# Nanobody substitutions against a YD repeat-containing protein

The target is a YD repeat-containing protein from Pseudomonadota.

Target sequence: MQLTVSGYWILGMGIRFEVEYRALEAVLVNERVLVTFDWMAFDRNAPAQNFFCYDSSGNLLWRAPGIGMGAVDAYTGVTNETPLWVGNFSGFDCRIDETSGRVLETRFTK

Starting nanobody (both chains are numbered sequentially, without an antibody scheme): QVQLQESGGGLVQAGGSLRLSCAASGSISSINIMGWYRQAPGKQRELVAAINSRGNILYANSVKGRFTISRDNAANTVYLQMNSLKPEDTAVYYCNVFIPEERLTITEYWGQGTQVTVSS

Predicted starting complex, target first:
Amino acid sequence: MQLTVSGYWILGMGIRFEVEYRALEAVLVNERVLVTFDWMAFDRNAPAQNFFCYDSSGNLLWRAPGIGMGAVDAYTGVTNETPLWVGNFSGFDCRIDETSGRVLETRFTK
Amino acid sequence: QVQLQESGGGLVQAGGSLRLSCAASGSISSINIMGWYRQAPGKQRELVAAINSRGNILYANSVKGRFTISRDNAANTVYLQMNSLKPEDTAVYYCNVFIPEERLTITEYWGQGTQVTVSS
């Protein structure tokens, strides 16, 4: 379920909280708010690690790690909700454990 | 093997424009990332802009709105249009091609670099 992103605010489905960085996308899955931040808010020379998970009250639950692809390692948004798959600029889709934020596997995108 | 040929660098007055081009030849995987990095004296090489084969684009914050990356897939060529140039943009600009592999490794190809000098 896509949520509304308005600047630094995440809104919709009874959810309303402010985040630290400019968000590009927010998705509600099983009461978890999955946020893809604009990679420009992070270090340009390292993995952006720009995919965060919050509870419905805006408490940070986890931040997904990078996948080891350097400056081109930036998450681009949710590509599938269940199981959770997230795109990466580096040419991989990443399956992420929705509970822990760990990267479980990666797949080339065609 | 991939060979990269850069062109378009030079000396320009502040506020001016330059267009960099980089032609890639050789065996290039369909999944690749073409990009521009720059290195000023005494600084680390930094990403300026990158474009992947799906058309996603990343910019350094310092150049967004002034620089535009684009690619011509048929010609395996990446371009960097640099507008509103500032003295702080003075650097050697490197073209690169990253070819990611299934085991999360990257084969990297780099150009020789082209000097961009912006005078005040």
């Amino acid at each position: 379920m896509q949520l509304t992103v308005s600047g630094y605010w995440i809104l919709g489905m009874g959810i309303r909280f402010e985040v630290e960085y400019r968000a590009l996308e927010a998705v509600l899955v099983n009461e978890r708010v999955l946020v893809t931040f604009d990679w420009m808010a992070f270090d340009r020379n390292a993995p952006a690690q720009n995919f965060f998970c919050y509870d419905s009250s805006g408490n940070l639950l986890w931040r997904a790690p990078g996948i080891g692809m350097g400056a081109v390692d930036a998450y681009t948004g949710v590509t599938n909700e269940t199981p959770l798959w997230v795109g990466n600029f580096s040419g991989f889709d990443c399956r992420i454990d929705e509970t822990s934020g760990r990267v479980l596997e990666t797949r080339f995108t065609k | 093997q991939v060979q990269l040929q850069e062109s378009g660098g030079g000396l320009v007055q502040a506020g001016g424009s330059l267009r960099l081009s980089c032609a890639a030849s050789g065996s290039i995987s369909s999944i690749n990332i073409m990009g521009w990095y720059r290195q000023a004296p005494g600084k680390q090489r930094e990403l300026v802009a990158a474009i992947n084969s799906r058309g996603n684009i990343l910019y350094a914050n310092s150049v967004k709105g002034r620089f535009t990356i684009s690619r011509d897939n048929a010609a395996n060529t990446v371009y960097l249009q640099m507008n509103s140039l500032k003295p702080e943009d003075t650097a050697v600009y490197y073209c690169n091609v990253f070819i990611p592999e299934e085991r999360l490794t990257i084969t990297e190809y780099w150009g020789q670099g082209t000097q961009v000098t912006v005078s005040s």

All structures and binding effects here are computed estimates that only experiments could confirm.

## Step 1: L to F at position 58, I to L at position 106

The binder's L58, in CDR2, rests against target W39 and F89, while I106, in CDR3, touches target M69. Substituting both gives a large predicted loss, with no reliable binding pose. A rigid ring may fit poorly at 58, though either change could be responsible.

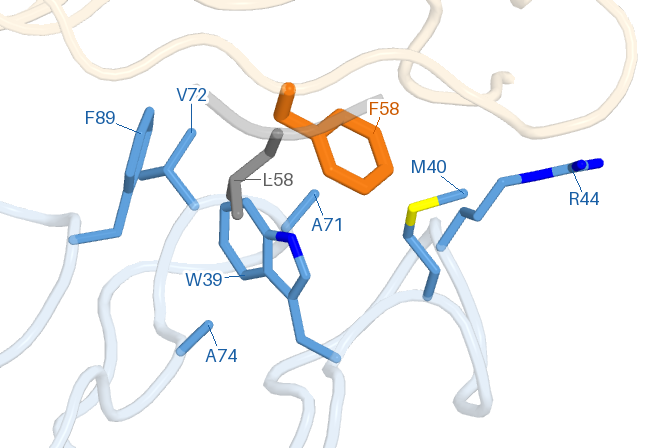
L to F at position 58 near target W39 and F89, with the old side chain gray, the new one orange and target residues blue. Each close-up shows one of several predicted models, with close polar atoms joined by dashes; the text follows the consensus of the predictions, so the two can differ.

## Step 2: N to V at position 52, L to I at position 58

Binder N52, in CDR2, lies against target F89 and hydrogen-bonds to its backbone, and L58 touches the same residue. The variant comes out far behind in the prediction and has no convincing pose. Valine cannot make that side-chain bond, and isoleucine branches closer to the backbone than leucine; either could hurt.

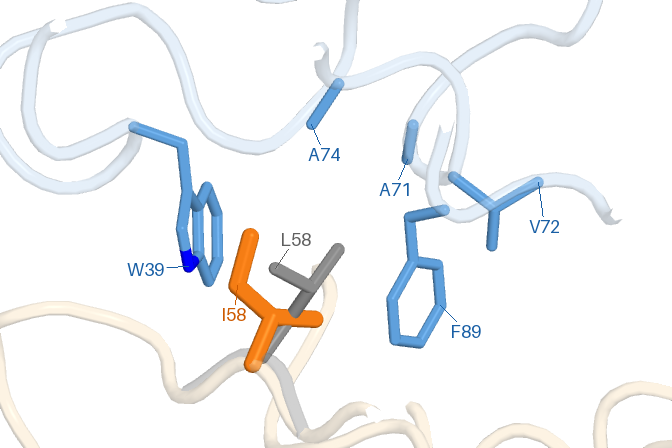
L to I at position 58, overlaid on the parent's pose near target W39 and F89.

## Step 3: L to E at position 58, E to P at position 102

These substitutions replace L58 beside the target's aromatic pair and E102, a CDR3 residue touching target F108. The predicted effect is strongly negative, and the complex cannot be modelled with confidence. Both the charge at 58 and the stiffer loop are suspects.

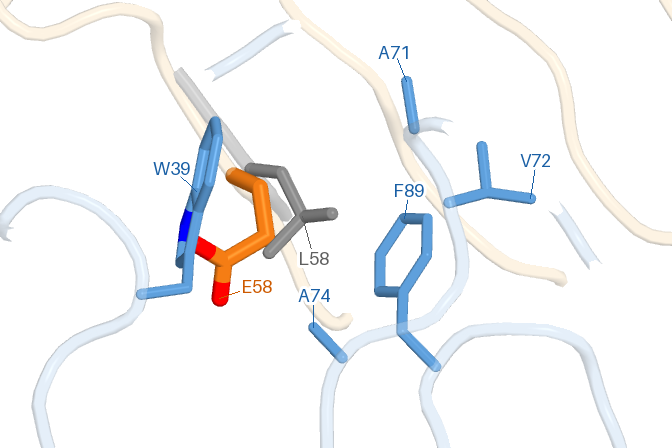
L to E at position 58, overlaid on the parent's pose near target W39, V72 and F89.

## Step 4: L to E at position 58

Now only L58, the neighbor of target W39 and F89, changes. This too is a much poorer predicted binder without a dependable pose. Glutamate alone is enough, probably because burying a charge among nonpolar side chains is costly.

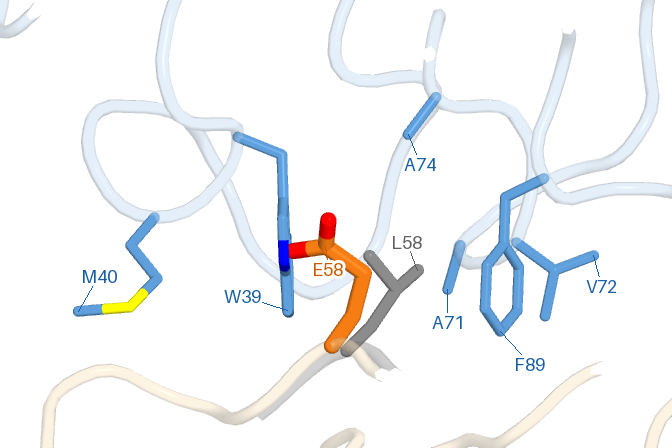
L to E at position 58, overlaid on the parent's pose near target W39, M40 and F89.

## Step 5: I to Q at position 57, E to K at position 102

Binder I57, in CDR2, only grazes target W39 and F89, while E102 meets target F108. Predicted binding is about unchanged, so the starting design remains the parent sequence. Q57 stays marginal, K102 finds no stable partner, and the pose shifts, trading some contacts for others. Neither original side chain appears essential.

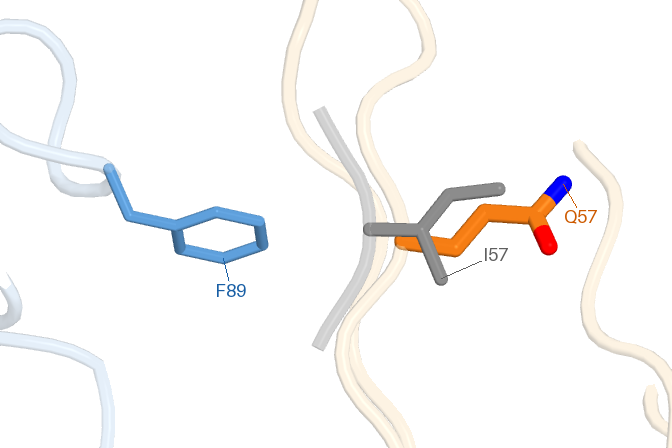
I to Q at position 57 beside target F89.

## Step 6: L to M at position 58, E to P at position 101

L58 sits against target W39 and F89, and binder E101, in CDR3, brushes target F92 and F108. The variant comes out ahead in the prediction and becomes the parent sequence.

M58 keeps both aromatic partners and reaches target V72, while P101 settles against F108. In CDR1, binder N32 takes over from I31 at F108 and hydrogen-bonds to the backbone of target S90. Flexible methionine may fit its site better, and proline may steady CDR3, but their contributions cannot be separated.

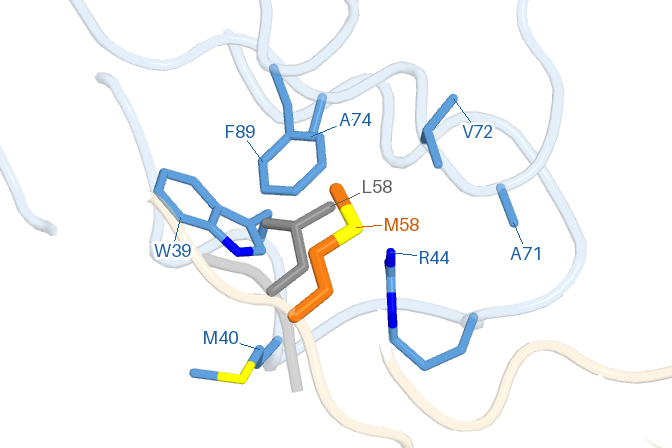
L to M at position 58 among target W39, V72 and F89.

## Step 7: F to Y at position 98, P to A at position 101

In the parent's CDR3, F98 touches target M69 and V72, and P101 touches F108. The result is a predicted loss. Y98 keeps only V72, and A101 has no lasting contact. Weaker nonpolar packing at either position could explain it.

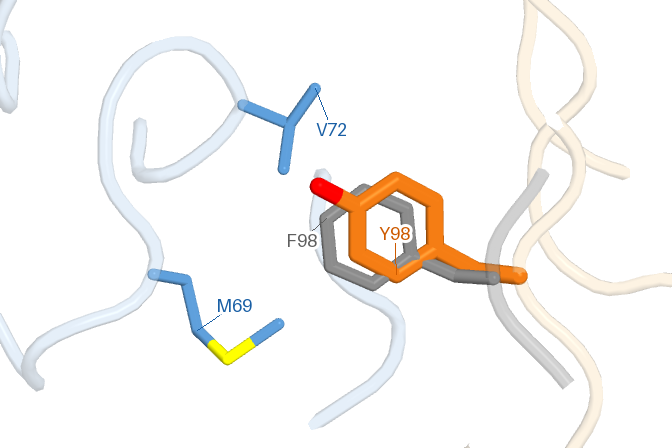
F to Y at position 98 near target M69 and V72.

## Step 8: N to L at position 56, M to G at position 58

Binder N56, in CDR2, shares target W39 and F89 with M58, which also reaches V72. The pair comes out far behind in the prediction. L56 touches target T76 and F89, but G58 hardly meets the target, and framework L47 loses its backbone bond to target N45. The gap left by methionine is a likely cause, though neither substitution is isolated.

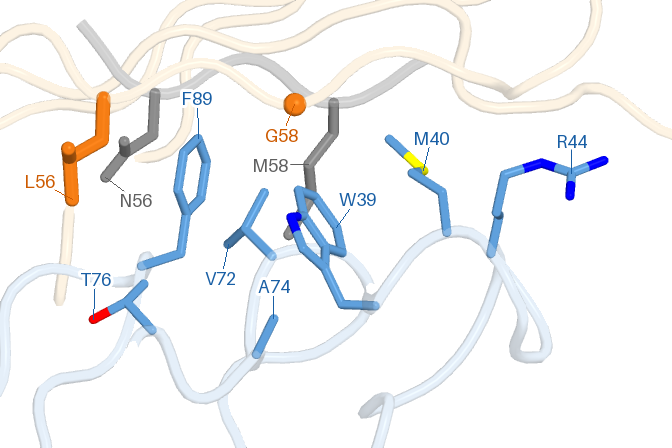
M to G at position 58 and N to L at position 56, near target W39, V72, T76 and F89.

## Step 9: R to D at position 54, Y to F at position 59

In CDR2, R54 hydrogen-bonds to target T109 and Y59 lies against target M40. The predicted effect is positive, and both substitutions enter the parent sequence. D54 forms a salt bridge with target K110, while F59 stays on M40. Complementary charge and a less polar ring could each help.

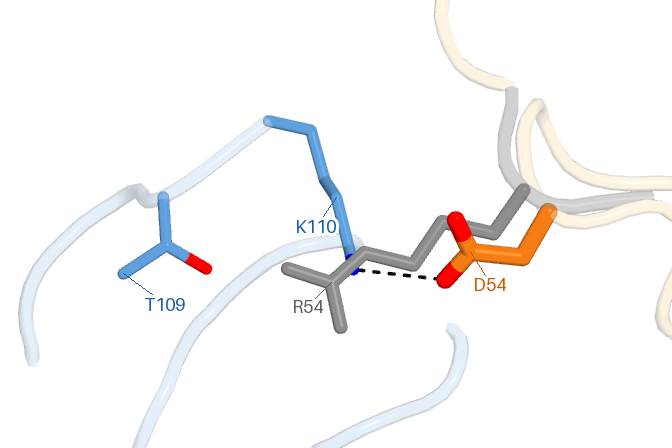
R to D at position 54 near target T109 and K110.

## Step 10: F to Y at position 59

This returns the hydroxyl to the binder's ring at target M40, keeping D54. A large predicted loss follows, and Y59 only skims target M40 and R44. The hydroxyl seems to disturb the ring's seating, so the previous gain cannot be assigned to the salt bridge alone.

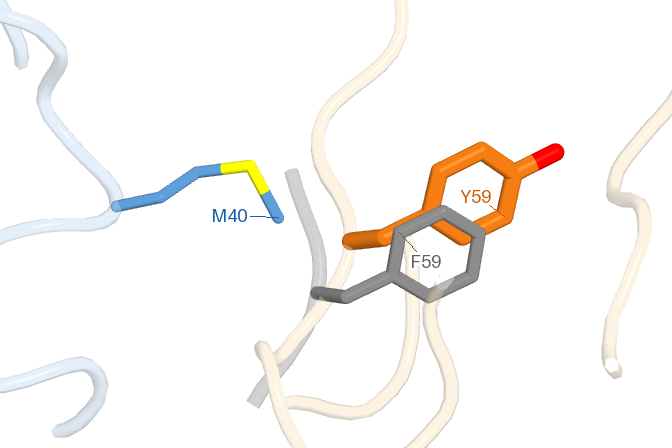
F to Y at position 59 beside target M40.

## Step 11: M to W at position 58

M58 nestles among target W39, V72 and F89. With tryptophan there, the nanobody is a far poorer predicted binder and lacks a credible pose. The double ring is probably too bulky.

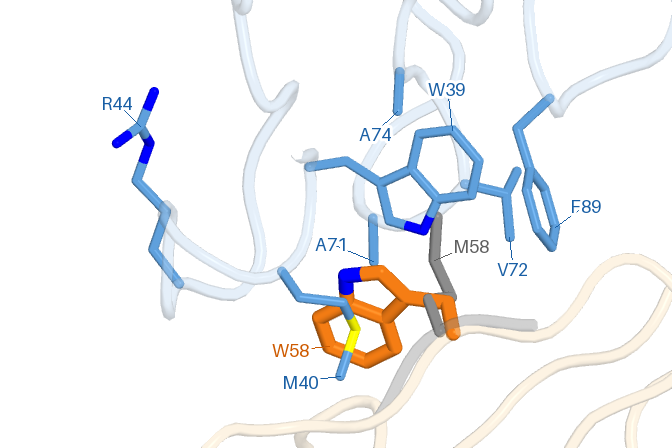
M to W at position 58, overlaid on the parent's pose near target W39, V72 and F89.

## Step 12: N to Y at position 52, S to K at position 53

Binder N52 bonds to the backbone of target F89, and its neighbor S53 just reaches target K110. The predicted effect is strongly negative, leaving no trustworthy pose. Tyrosine may break the bond, or the new lysine may repel K110.

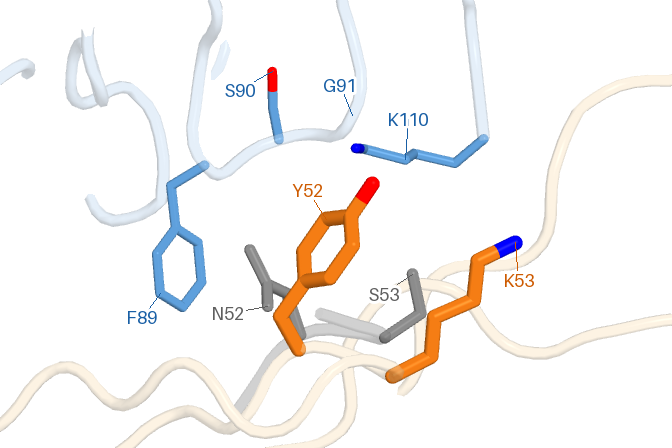
N to Y at position 52 and S to K at position 53, overlaid on the parent's pose near target F89, S90 and K110.

## Step 13: I to T at position 57

In this parent, I57 makes a backbone hydrogen bond with target W39. The prediction is about level, and isoleucine is retained. T57 keeps the bond, although binder F59 loses its contact with M40. A backbone interaction would explain why this position tolerates different side chains.

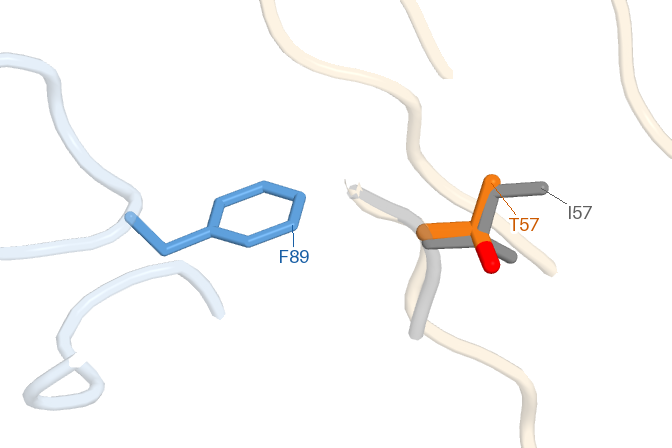
I to T at position 57 beside target F89.

## Step 14: M to F at position 58, P to T at position 101

M58 contacts target W39, V72 and F89, and P101 rests on F108. Replacing them produces a large predicted loss. F58 misses V72 and T101 leaves F108, while new framework hydrogen bonds to target D43 and N45 fail to compensate. This fits a dislike of rings at 58, though losing proline may contribute.

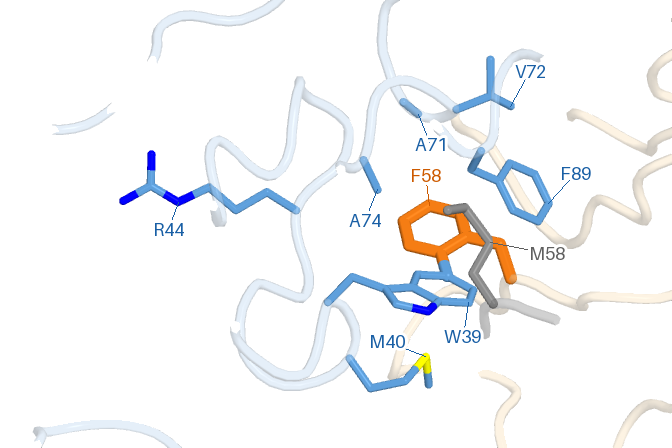
M to F at position 58 among target W39, V72 and F89.

## Step 15: N to L at position 56

Binder N56 lies against target W39 and F89, and this time M58 stays in place. The variant is a better predicted binder and becomes the parent sequence. L56 keeps both partners and adds target T76. Leucine probably suits this largely nonpolar surface better than an amide, which points to glycine as the trouble in step 8.

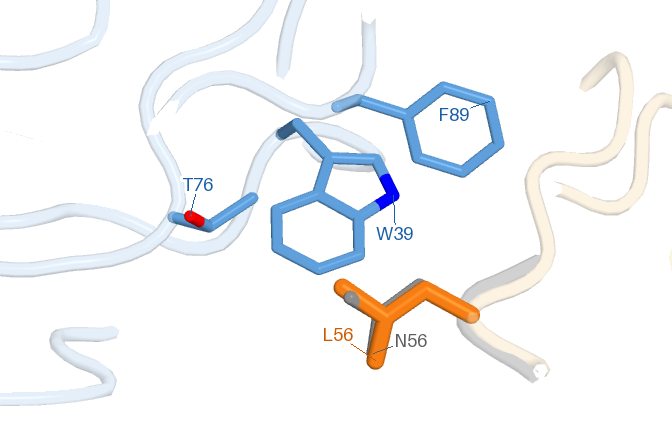
N to L at position 56 near target W39, T76 and F89.

## Step 16: S to R at position 53, I to F at position 106

S53 is at the fringe of target K110, while I106 now touches target M69 and F92. This variant comes out behind in the prediction. R53 remains peripheral, and F106 makes no consistent contact. Lost packing is a plausible cause, as is a positive charge near K110.

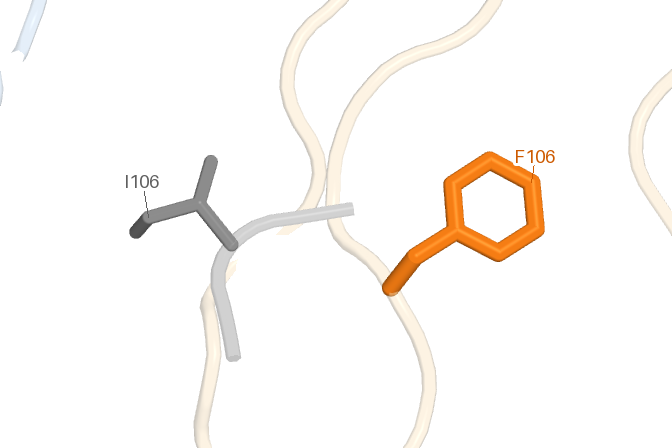
I to F at position 106, with the old binder overlaid on the new pose and no target residue close enough to draw.

## Step 17: L to R at position 56

L56 covers target W39, T76 and F89. Arginine brings a large predicted loss. It touches the same residues, though binder M58 loses contact with target R44. The contacts explain little; a charge on this nonpolar patch is the likely penalty.

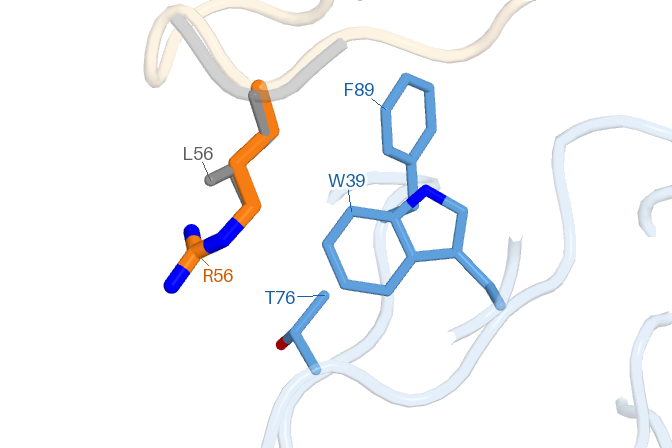
L to R at position 56 near target W39, T76 and F89.

## Step 18: F to W at position 59

F59 leans on target M40. The predicted effect of enlarging it is negative. W59 keeps M40 and gains a backbone hydrogen bond to target R44, but binder I57 loses its bond to W39. The larger ring may nudge the neighboring backbone out of position.

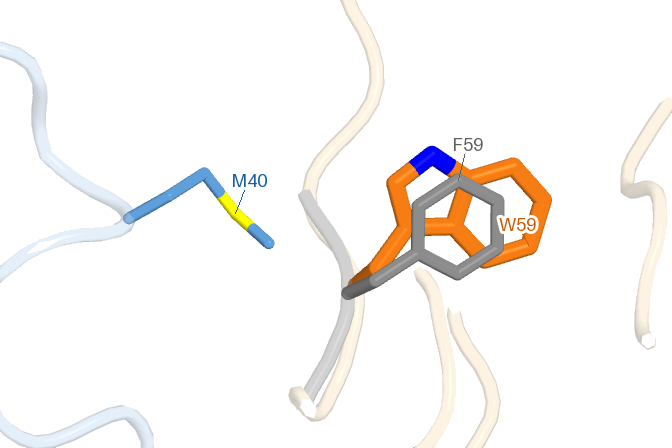
F to W at position 59 beside target M40.

## The resulting nanobody

The best design comes from step 15 and carries D54, L56, M58, F59 and P101. It is a far better predicted binder than the start, with a confidently modelled interface.

Final sequence: QVQLQESGGGLVQAGGSLRLSCAASGSISSINIMGWYRQAPGKQRELVAAINSDGLIMFANSVKGRFTISRDNAANTVYLQMNSLKPEDTAVYYCNVFIPPERLTITEYWGQGTQVTVSS

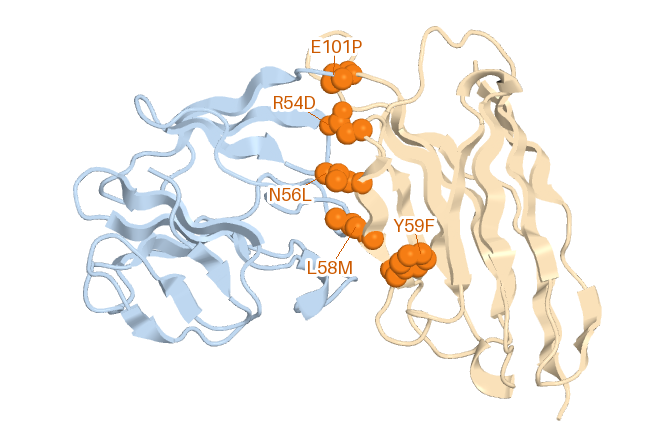
The final complex, with the target pale blue, the binder pale orange and side chains that differ from the start as orange spheres.

## What this target wants

The predictions favor nonpolar CDR2 side chains of the right shape around target W39 and F89: flexible methionine at binder position 58 and leucine at 56. Phenylalanine at 59, against target M40, outperforms tyrosine and tryptophan.

Evidence elsewhere comes from paired substitutions. It supports keeping binder N52 for its bond to the F89 backbone, D54 opposite target K110, and nonpolar F98, P101 and I106 against target M69, V72, F92 and F108. Position 57 tolerates polar replacements.

The predictions disfavor glutamate or tryptophan at 58 and arginine at 56. Less certainly, they also argue against phenylalanine, isoleucine or glycine at 58 and a positive charge at 53.